Engineer: Our target is a bacterial MarR family winged helix-turn-helix transcriptional regulator. The site mixes greasy helix surfaces and a proline-rich loop with charged residues, so how does a nanobody cover the hydrocarbon while accommodating the charges?

Target: MDADGTALPVLMRGAGLAYAAAVRQALAEVGYDDLPRDGAFVLSVIAPPGVPLGTVIERLGISKQAAGALVDKLADRNYLRRVADPWDRRQHRVRLTARGADAAAVIRGAVEQIDAKLVARVGEEYLAHTLATLTTLIADA

Starting nanobody: QVQLVESGGGLVQPGRSLRLSCAASGYDIGYQISAWYRQAPGKQRELVASILSATITAYADSVKGRFTISRDNGKNTVYLQMNSLKPEDTAVYYCNVAVGQYWGQGTQVTVSS

Structure prediction before any mutation:
Amino acid sequence: MDADGTALPVLMRGAGLAYAAAVRQALAEVGYDDLPRDGAFVLSVIAPPGVPLGTVIERLGISKQAAGALVDKLADRNYLRRVADPWDRRQHRVRLTARGADAAAVIRGAVEQIDAKLVARVGEEYLAHTLATLTTLIADA
Amino acid sequence: QVQLVESGGGLVQPGRSLRLSCAASGYDIGYQISAWYRQAPGKQRELVASILSATITAYADSVKGRFTISRDNGKNTVYLQMNSLKPEDTAVYYCNVAVGQYWGQGTQVTVSS
Repeated sequence: MDADGTALPVLMRGAGLAYAAAVRQALAEVGYDDLPRDGAFVLSVIAPPGVPLGTVIERLGISKQAAGALVDKLADRNYLRRVADPWDRRQHRVRLTARGADAAAVIRGAVEQIDAKLVARVGEEYLAHTLATLTTLIADA
Repeated sequence: QVQLVESGGGLVQPGRSLRLSCAASGYDIGYQISAWYRQAPGKQRELVASILSATITAYADSVKGRFTISRDNGKNTVYLQMNSLKPEDTAVYYCNVAVGQYWGQGTQVTVSS
């Protein structure tokens, strides 16, 4: 057992993979099995009435070009569409289609089920403190 | 354009209560964790409370038992009920939504006799 000195980053990666696996399984069970890698994360970031493309880039931590390609794949598969930002013509917004909104709801349900299982095993307080720690880490970045 | 607008701050006497509101537009807060932070003059910003759901909440030790965070997804608003206010609660209070990327402008809370 050698994760002691960097345990949090390693644990966050493993936790992320566990959530991703459960989300992928839930999506496949209802027929949303054509999402590219990180597609489910993109759909979960987009809230009504849509978000600037820059928000997607920032949340993914990838290049603008890579984010654009991912958005294009999702648009081609009718999960989202690009719309012009009426207040900044250099910016586009991305918004969910009806199919994308349905997929996002499946994703949210899968996450809620994992959270409920965690609460059952470790209690609400431990989960709440974990979330507060991660939230503060991200807010200070 | 995503905007968070805090309200409900003010000057109150110790022992009194205030309720802060953070109304979101351009973003549905039900998709993300919400939090309140505060910053007193000369100090670093600190977490006050965070909420993922009605039953998954966290509080700083200094406010636990006195403050309650809540969220009304239908109104797209997060609240901070602050009871038994003390002079050390004096600070600018900031609303934060969506994993550190959307912040309000802040609302001043001053607790003074």

Analyst: Every structure and outcome here is computed, not measured. Numbering is sequential along each chain. Changes are always in the binder, and each variant is compared with the parent sequence, the best so far.

Engineer: Would phenylalanine in place of Tyr27, with proline in place of Val99, likely compromise the binder's hold?

Analyst: Yes, the predicted hold weakens. Tyr27 lies against target Ala47 and Val51, and Val99 against target Ile138. No reliable pose emerges, so neither change can be singled out.

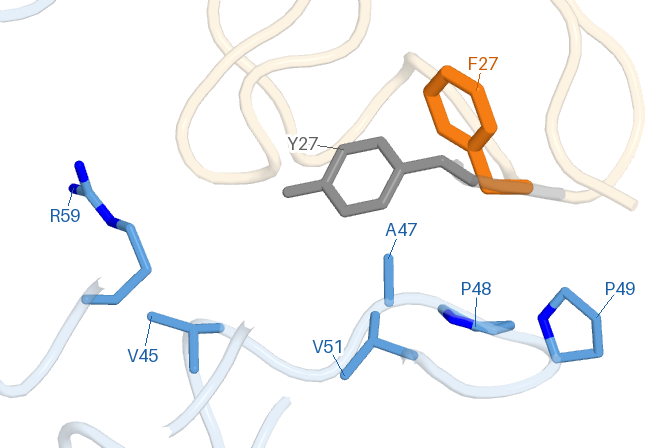
Phenylalanine in place of Tyr27 near target Ala47 and Val51, with the old side chain gray, the new orange and the target blue. In every panel, a dashed line is a polar contact in that particular model; the description keeps to bonds found in a majority of the models.

Engineer: I only have budget for improvements. Does phenylalanine in place of Tyr27, with valine in place of Ile56, qualify?

Analyst: It doesn't; predicted binding drops. Ile56 in CDR2 touches target Glu124 and Ala128, and valine may fall short. The pose is uncertain, though, and Tyr27 again loses its hydroxyl.

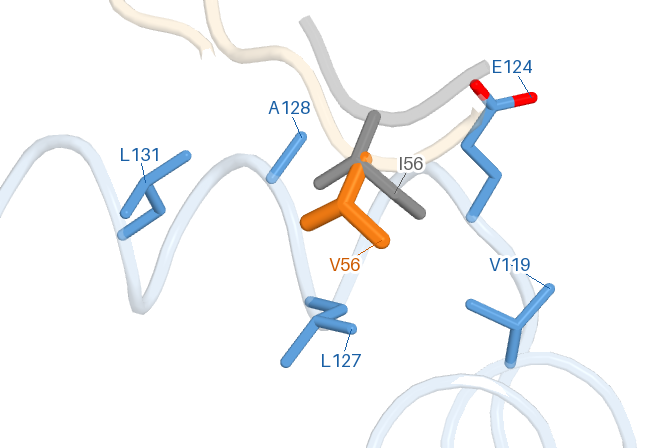
Valine in place of Ile56, near target Glu124 and Ala128.

Engineer: Categorise methionine in place of Tyr27, with tyrosine in place of Ala98.

Analyst: Affinity-reducing, as modelled, with no dependable pose. A flexible chain replaces the ring against the target loop, while added bulk might crowd target Arg59, which Ala98 only grazes.

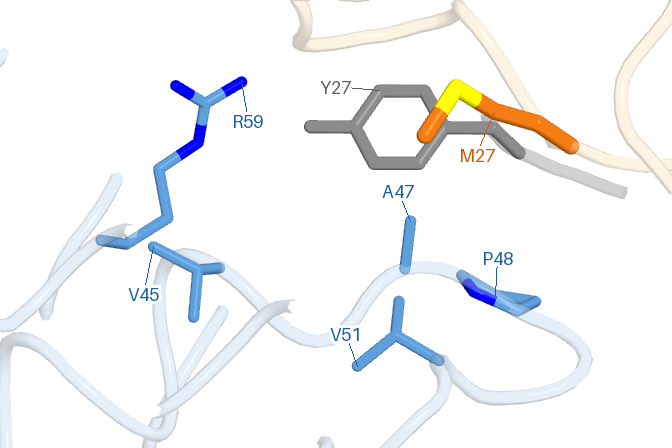
Methionine in place of Tyr27, near target Ala47 and Val51.

Engineer: Is arginine in place of Ser50, with isoleucine in place of Leu52, a gain-of-binding variant?

Analyst: No, it is predicted to lose heavily. Ser50 skims target Ala132 and Leu52 rests on target Leu131. A long, charged chain may not suit that nonpolar patch, but the pose is unresolved.

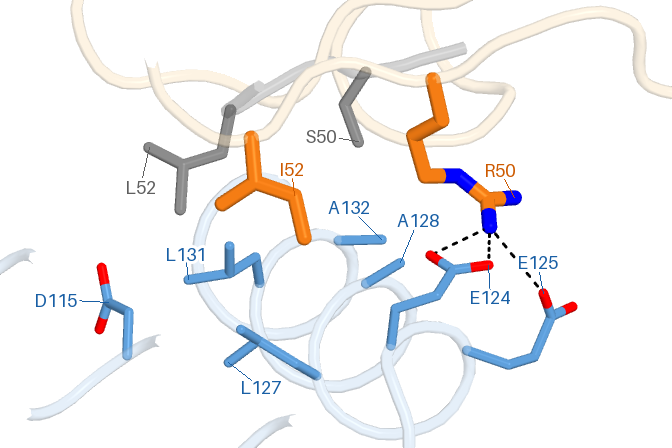
Arginine in place of Ser50 and isoleucine in place of Leu52, near target Leu131 and Ala132.

Engineer: Would leucine in place of Asp28, with lysine in place of Ile56, compromise the hold?

Analyst: Yes, severely, the model suggests. Asp28 brushes target Ala47 and Pro48. Lysine might seem to suit target Glu124, but it replaces Ile56's nonpolar packing, and no credible pose appears.

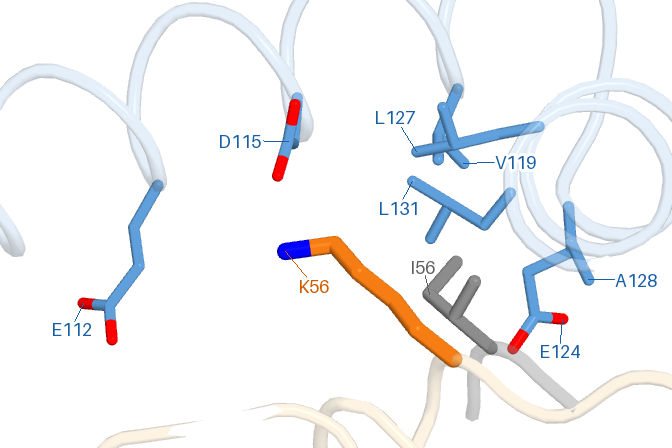
Lysine in place of Ile56, near target Glu124 and Ala128.

Engineer: Does glutamine in place of Tyr31, with glutamate in place of Val99, earn my budget?

Analyst: No, predicted binding plummets, leaving no trustworthy pose. Tyr31 covers target Ala47, Pro48 and Arg108, and Val99 meets target Ile138. Polar replacements plausibly sacrifice that packing.

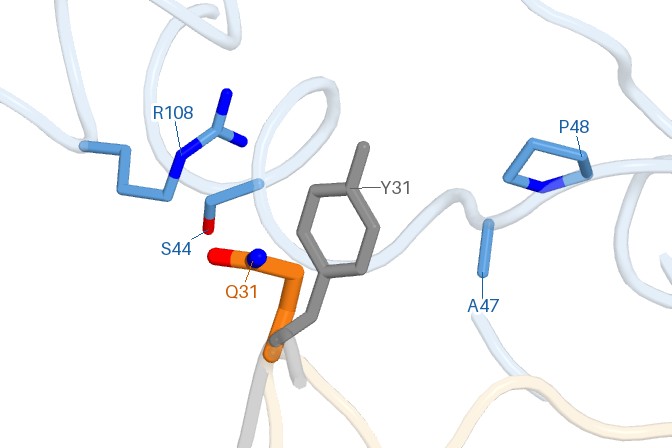
Glutamine in place of Tyr31, near target Pro48 and Arg108.

Engineer: How would you categorise isoleucine in place of Thr57, with leucine in place of Gly100?

Analyst: Strongly affinity-enhancing in prediction, and both enter the parent sequence. Gly100 in CDR3 hardly reached the target, whereas leucine nestles against target Val45, Val51, Thr55 and Arg59. Ile57 stays peripheral, so the new hydrophobic contact is the likelier cause, though it isn't isolated. Binder Tyr27 also gains a hydrogen bond to target Val45's backbone.

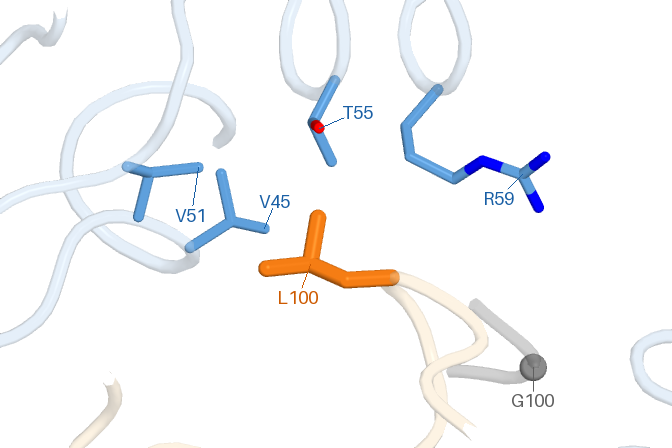
Leucine in place of Gly100 among target Val45, Val51, Thr55 and Arg59, with the old binder overlaid on the new pose.

Engineer: Does tyrosine in place of Gly26, with glycine in place of Ala98, gain binding?

Analyst: Yes, it gains in the model, and both carry forward. Tyr26 only skirts target Pro49, and neither residue at 98 makes steady contact, so local contacts explain little. Elsewhere, binder Tyr37 gains packing and hydrogen bonds with target Thr136.

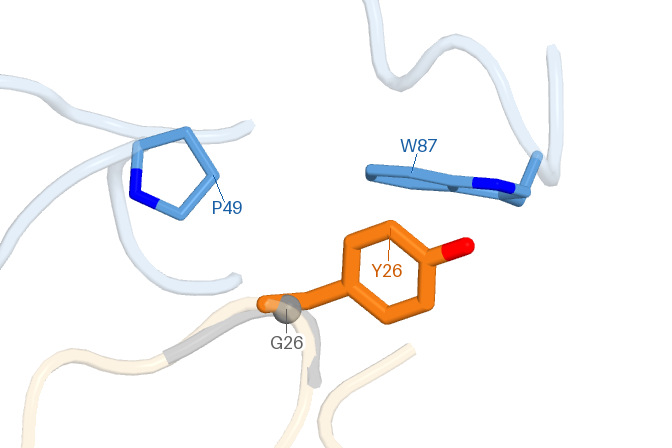
Tyrosine in place of Gly26, near target Pro49 and Trp87.

Engineer: Would tyrosine in place of Ile56, with aspartate in place of Asn96, compromise the hold?

Analyst: Yes, a large loss is predicted, without a settled pose. Ile56 fits against target Glu124, Leu127 and Ala128, where a ring may be too bulky. Aspartate also brings charge near target Thr135, which Asn96 grazes.

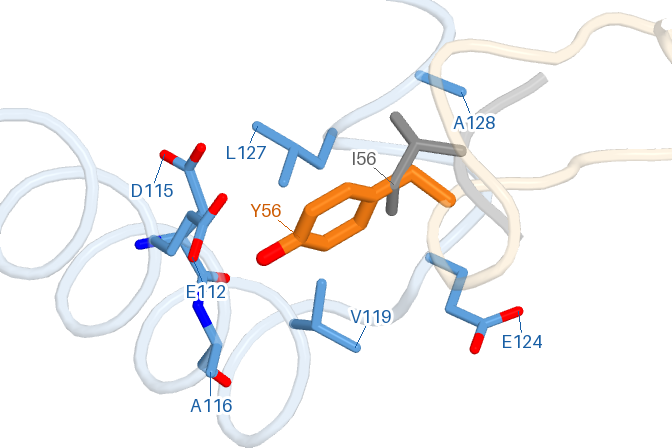
Tyrosine in place of Ile56, near target Glu124, Leu127 and Ala128.

Engineer: Is threonine in place of Tyr26, with isoleucine in place of Asp28, worth funding?

Analyst: No, computed binding falls sharply. Thr26 contacts target Pro49, but Ile28 loses Asp28's packing and backbone hydrogen bond with target Pro48. Binder Tyr27 also leaves target Ala47 and Val51, suggesting CDR1 is unseated.

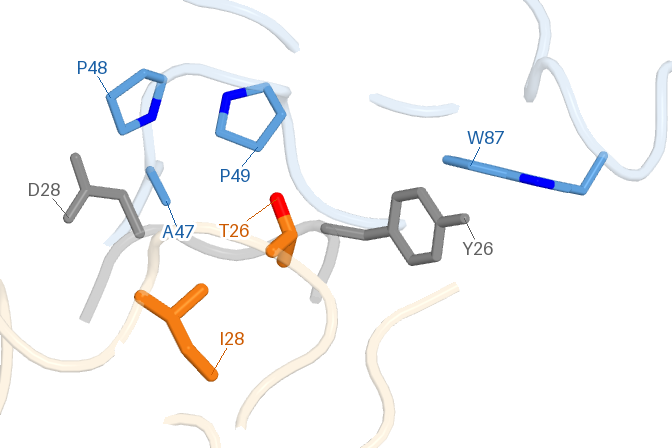
Threonine in place of Tyr26 and isoleucine in place of Asp28, near target Pro48 and Pro49.

Engineer: Categorise arginine in place of Tyr27, with valine in place of Ala58.

Analyst: Markedly affinity-reducing, by prediction. Arg27 finds no steady partner, forfeiting tyrosine's packing and hydrogen bond. The pose shifts, and Val58 meets target Leu127 and Ala128, where alanine met Ala128 and His129.

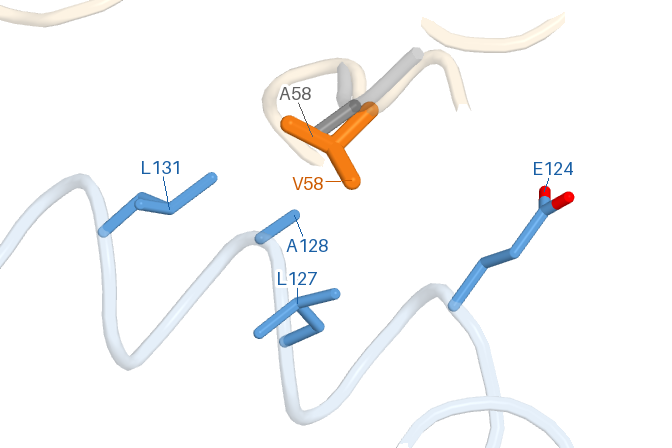
Valine in place of Ala58 near target Leu127 and Ala128, with the old binder overlaid on the new pose.

Engineer: Should leucine in place of Tyr27, with isoleucine in place of Leu52, count as a gain?

Analyst: No, the expected loss is large. Ile52 keeps contact with target Leu131, but Leu27 merely brushes target Pro48, abandoning Ala47, Val51 and the Val45 hydrogen bond. Hydrophobicity alone seems insufficient there.

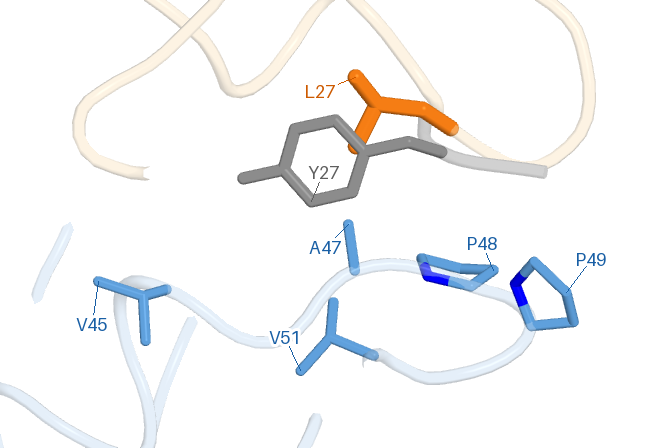
Leucine in place of Tyr27, near target Val45, Ala47, Pro48 and Val51.

Engineer: Would alanine in place of Leu52, with phenylalanine in place of Leu100, compromise the hold?

Analyst: Yes, greatly, as modelled. Ala52 scarcely reaches target Leu131. Phe100 occupies leucine's patch but loses its backbone hydrogen bond to target Arg59. Either could be responsible.

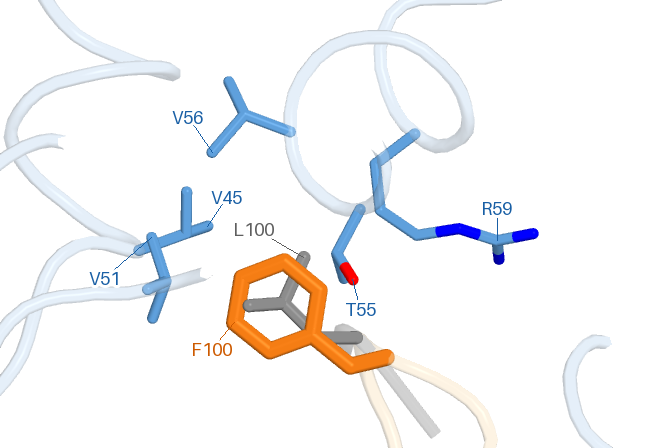
Phenylalanine in place of Leu100, among target Val45, Val51, Thr55 and Arg59.

Engineer: Does serine in place of Tyr31, with phenylalanine in place of Ile57, make the budget?

Analyst: It doesn't; predicted binding goes down. Serine seems too short to replace the ring against target Arg108, while Phe57, like isoleucine, only skims target Ala128.

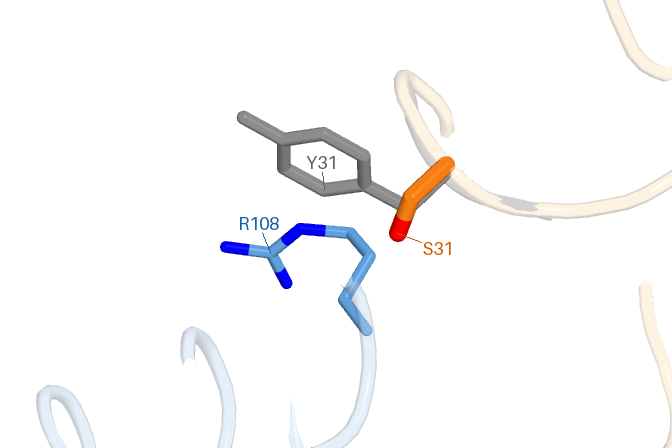
Serine in place of Tyr31, near target Arg108.

Engineer: Categorise arginine in place of Gln32, with leucine in place of Ile56.

Analyst: Affinity-enhancing, by prediction, and both join the parent sequence. Gln32 only grazed target Ser44, while arginine lies against target Ala47. Leu56 keeps target Glu124 and Leu127 and trades Ala128 for the larger Leu131. Both may improve packing.

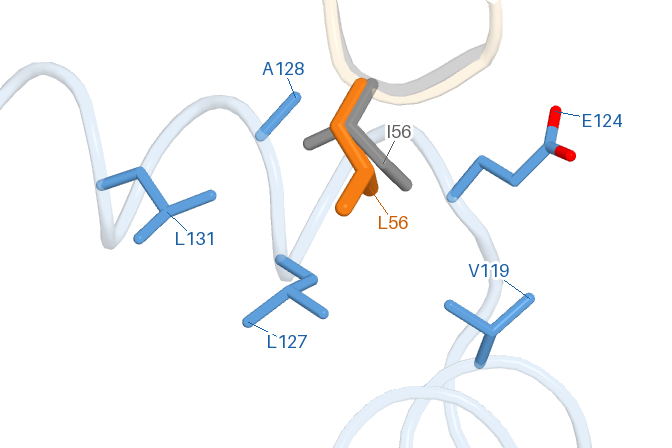
Leucine in place of Ile56, near target Glu124, Leu127 and Leu131.

Engineer: Is valine in place of Tyr26, with valine in place of Ile33, a gain-of-binding variant?

Analyst: No, it loses predicted binding. In this parent sequence Tyr26 rests on target Trp87, and valine meets Pro49 instead. Val33 retains target Leu131 and Thr135, so the lost aromatic contact may matter more.

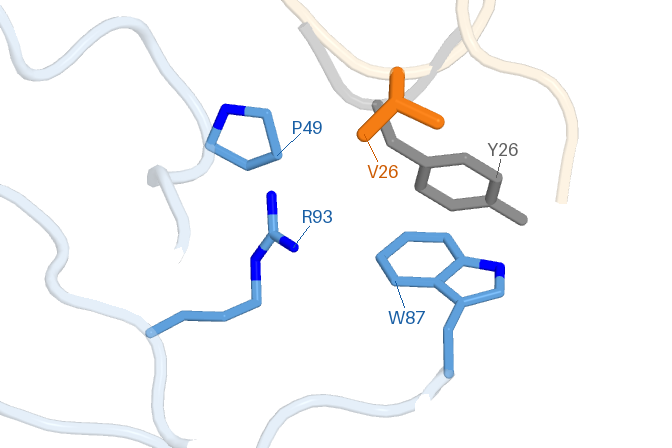
Valine in place of Tyr26, near target Pro49 and Trp87.

Engineer: Which design comes out best?

Analyst: The one carrying Tyr26, Arg32, Leu56, Ile57, Gly98 and Leu100. It is predicted to bind far better than the start, with a confidently modelled interface.

Final nanobody: QVQLVESGGGLVQPGRSLRLSCAASYYDIGYRISAWYRQAPGKQRELVASILSATLIAYADSVKGRFTISRDNGKNTVYLQMNSLKPEDTAVYYCNVGVLQYWGQGTQVTVSS

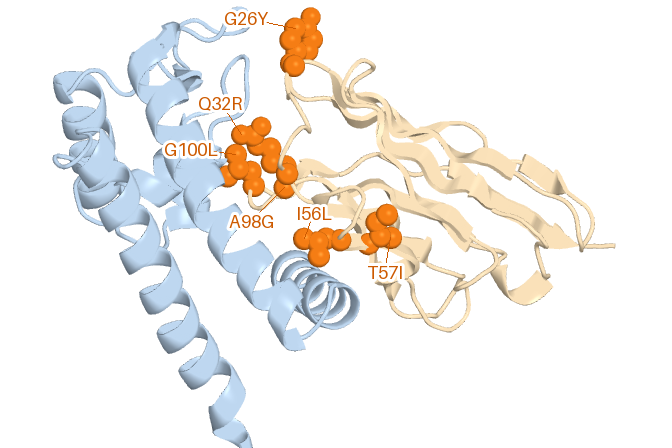
The final complex, with the target pale blue, the binder pale orange and changed side chains as orange spheres.

Engineer: What does this target want from a binder?

Analyst: The predictions favor nonpolar packing edged with polar contacts, though paired changes blur individual credit. Binder Leu100 covers the patch around target Val45 and Val51, while Ile33, Leu52 and Leu56 gather around target Leu131. CDR1 does best with tyrosines at 26, 27 and 31, against target Trp87, Ala47 and Arg108 respectively, with Asp28 on target Pro48 and Arg32 on Ala47. In the unvaried framework, Tyr37 hydrogen-bonds to target Thr136, and Arg45 and Lys64 form salt bridges with target Asp140 and Glu125.

The predictions argue against replacing Tyr27, shrinking residues 26, 31 or 52, putting charge at 50, 56 or 99, and adding rings at 56 or 100.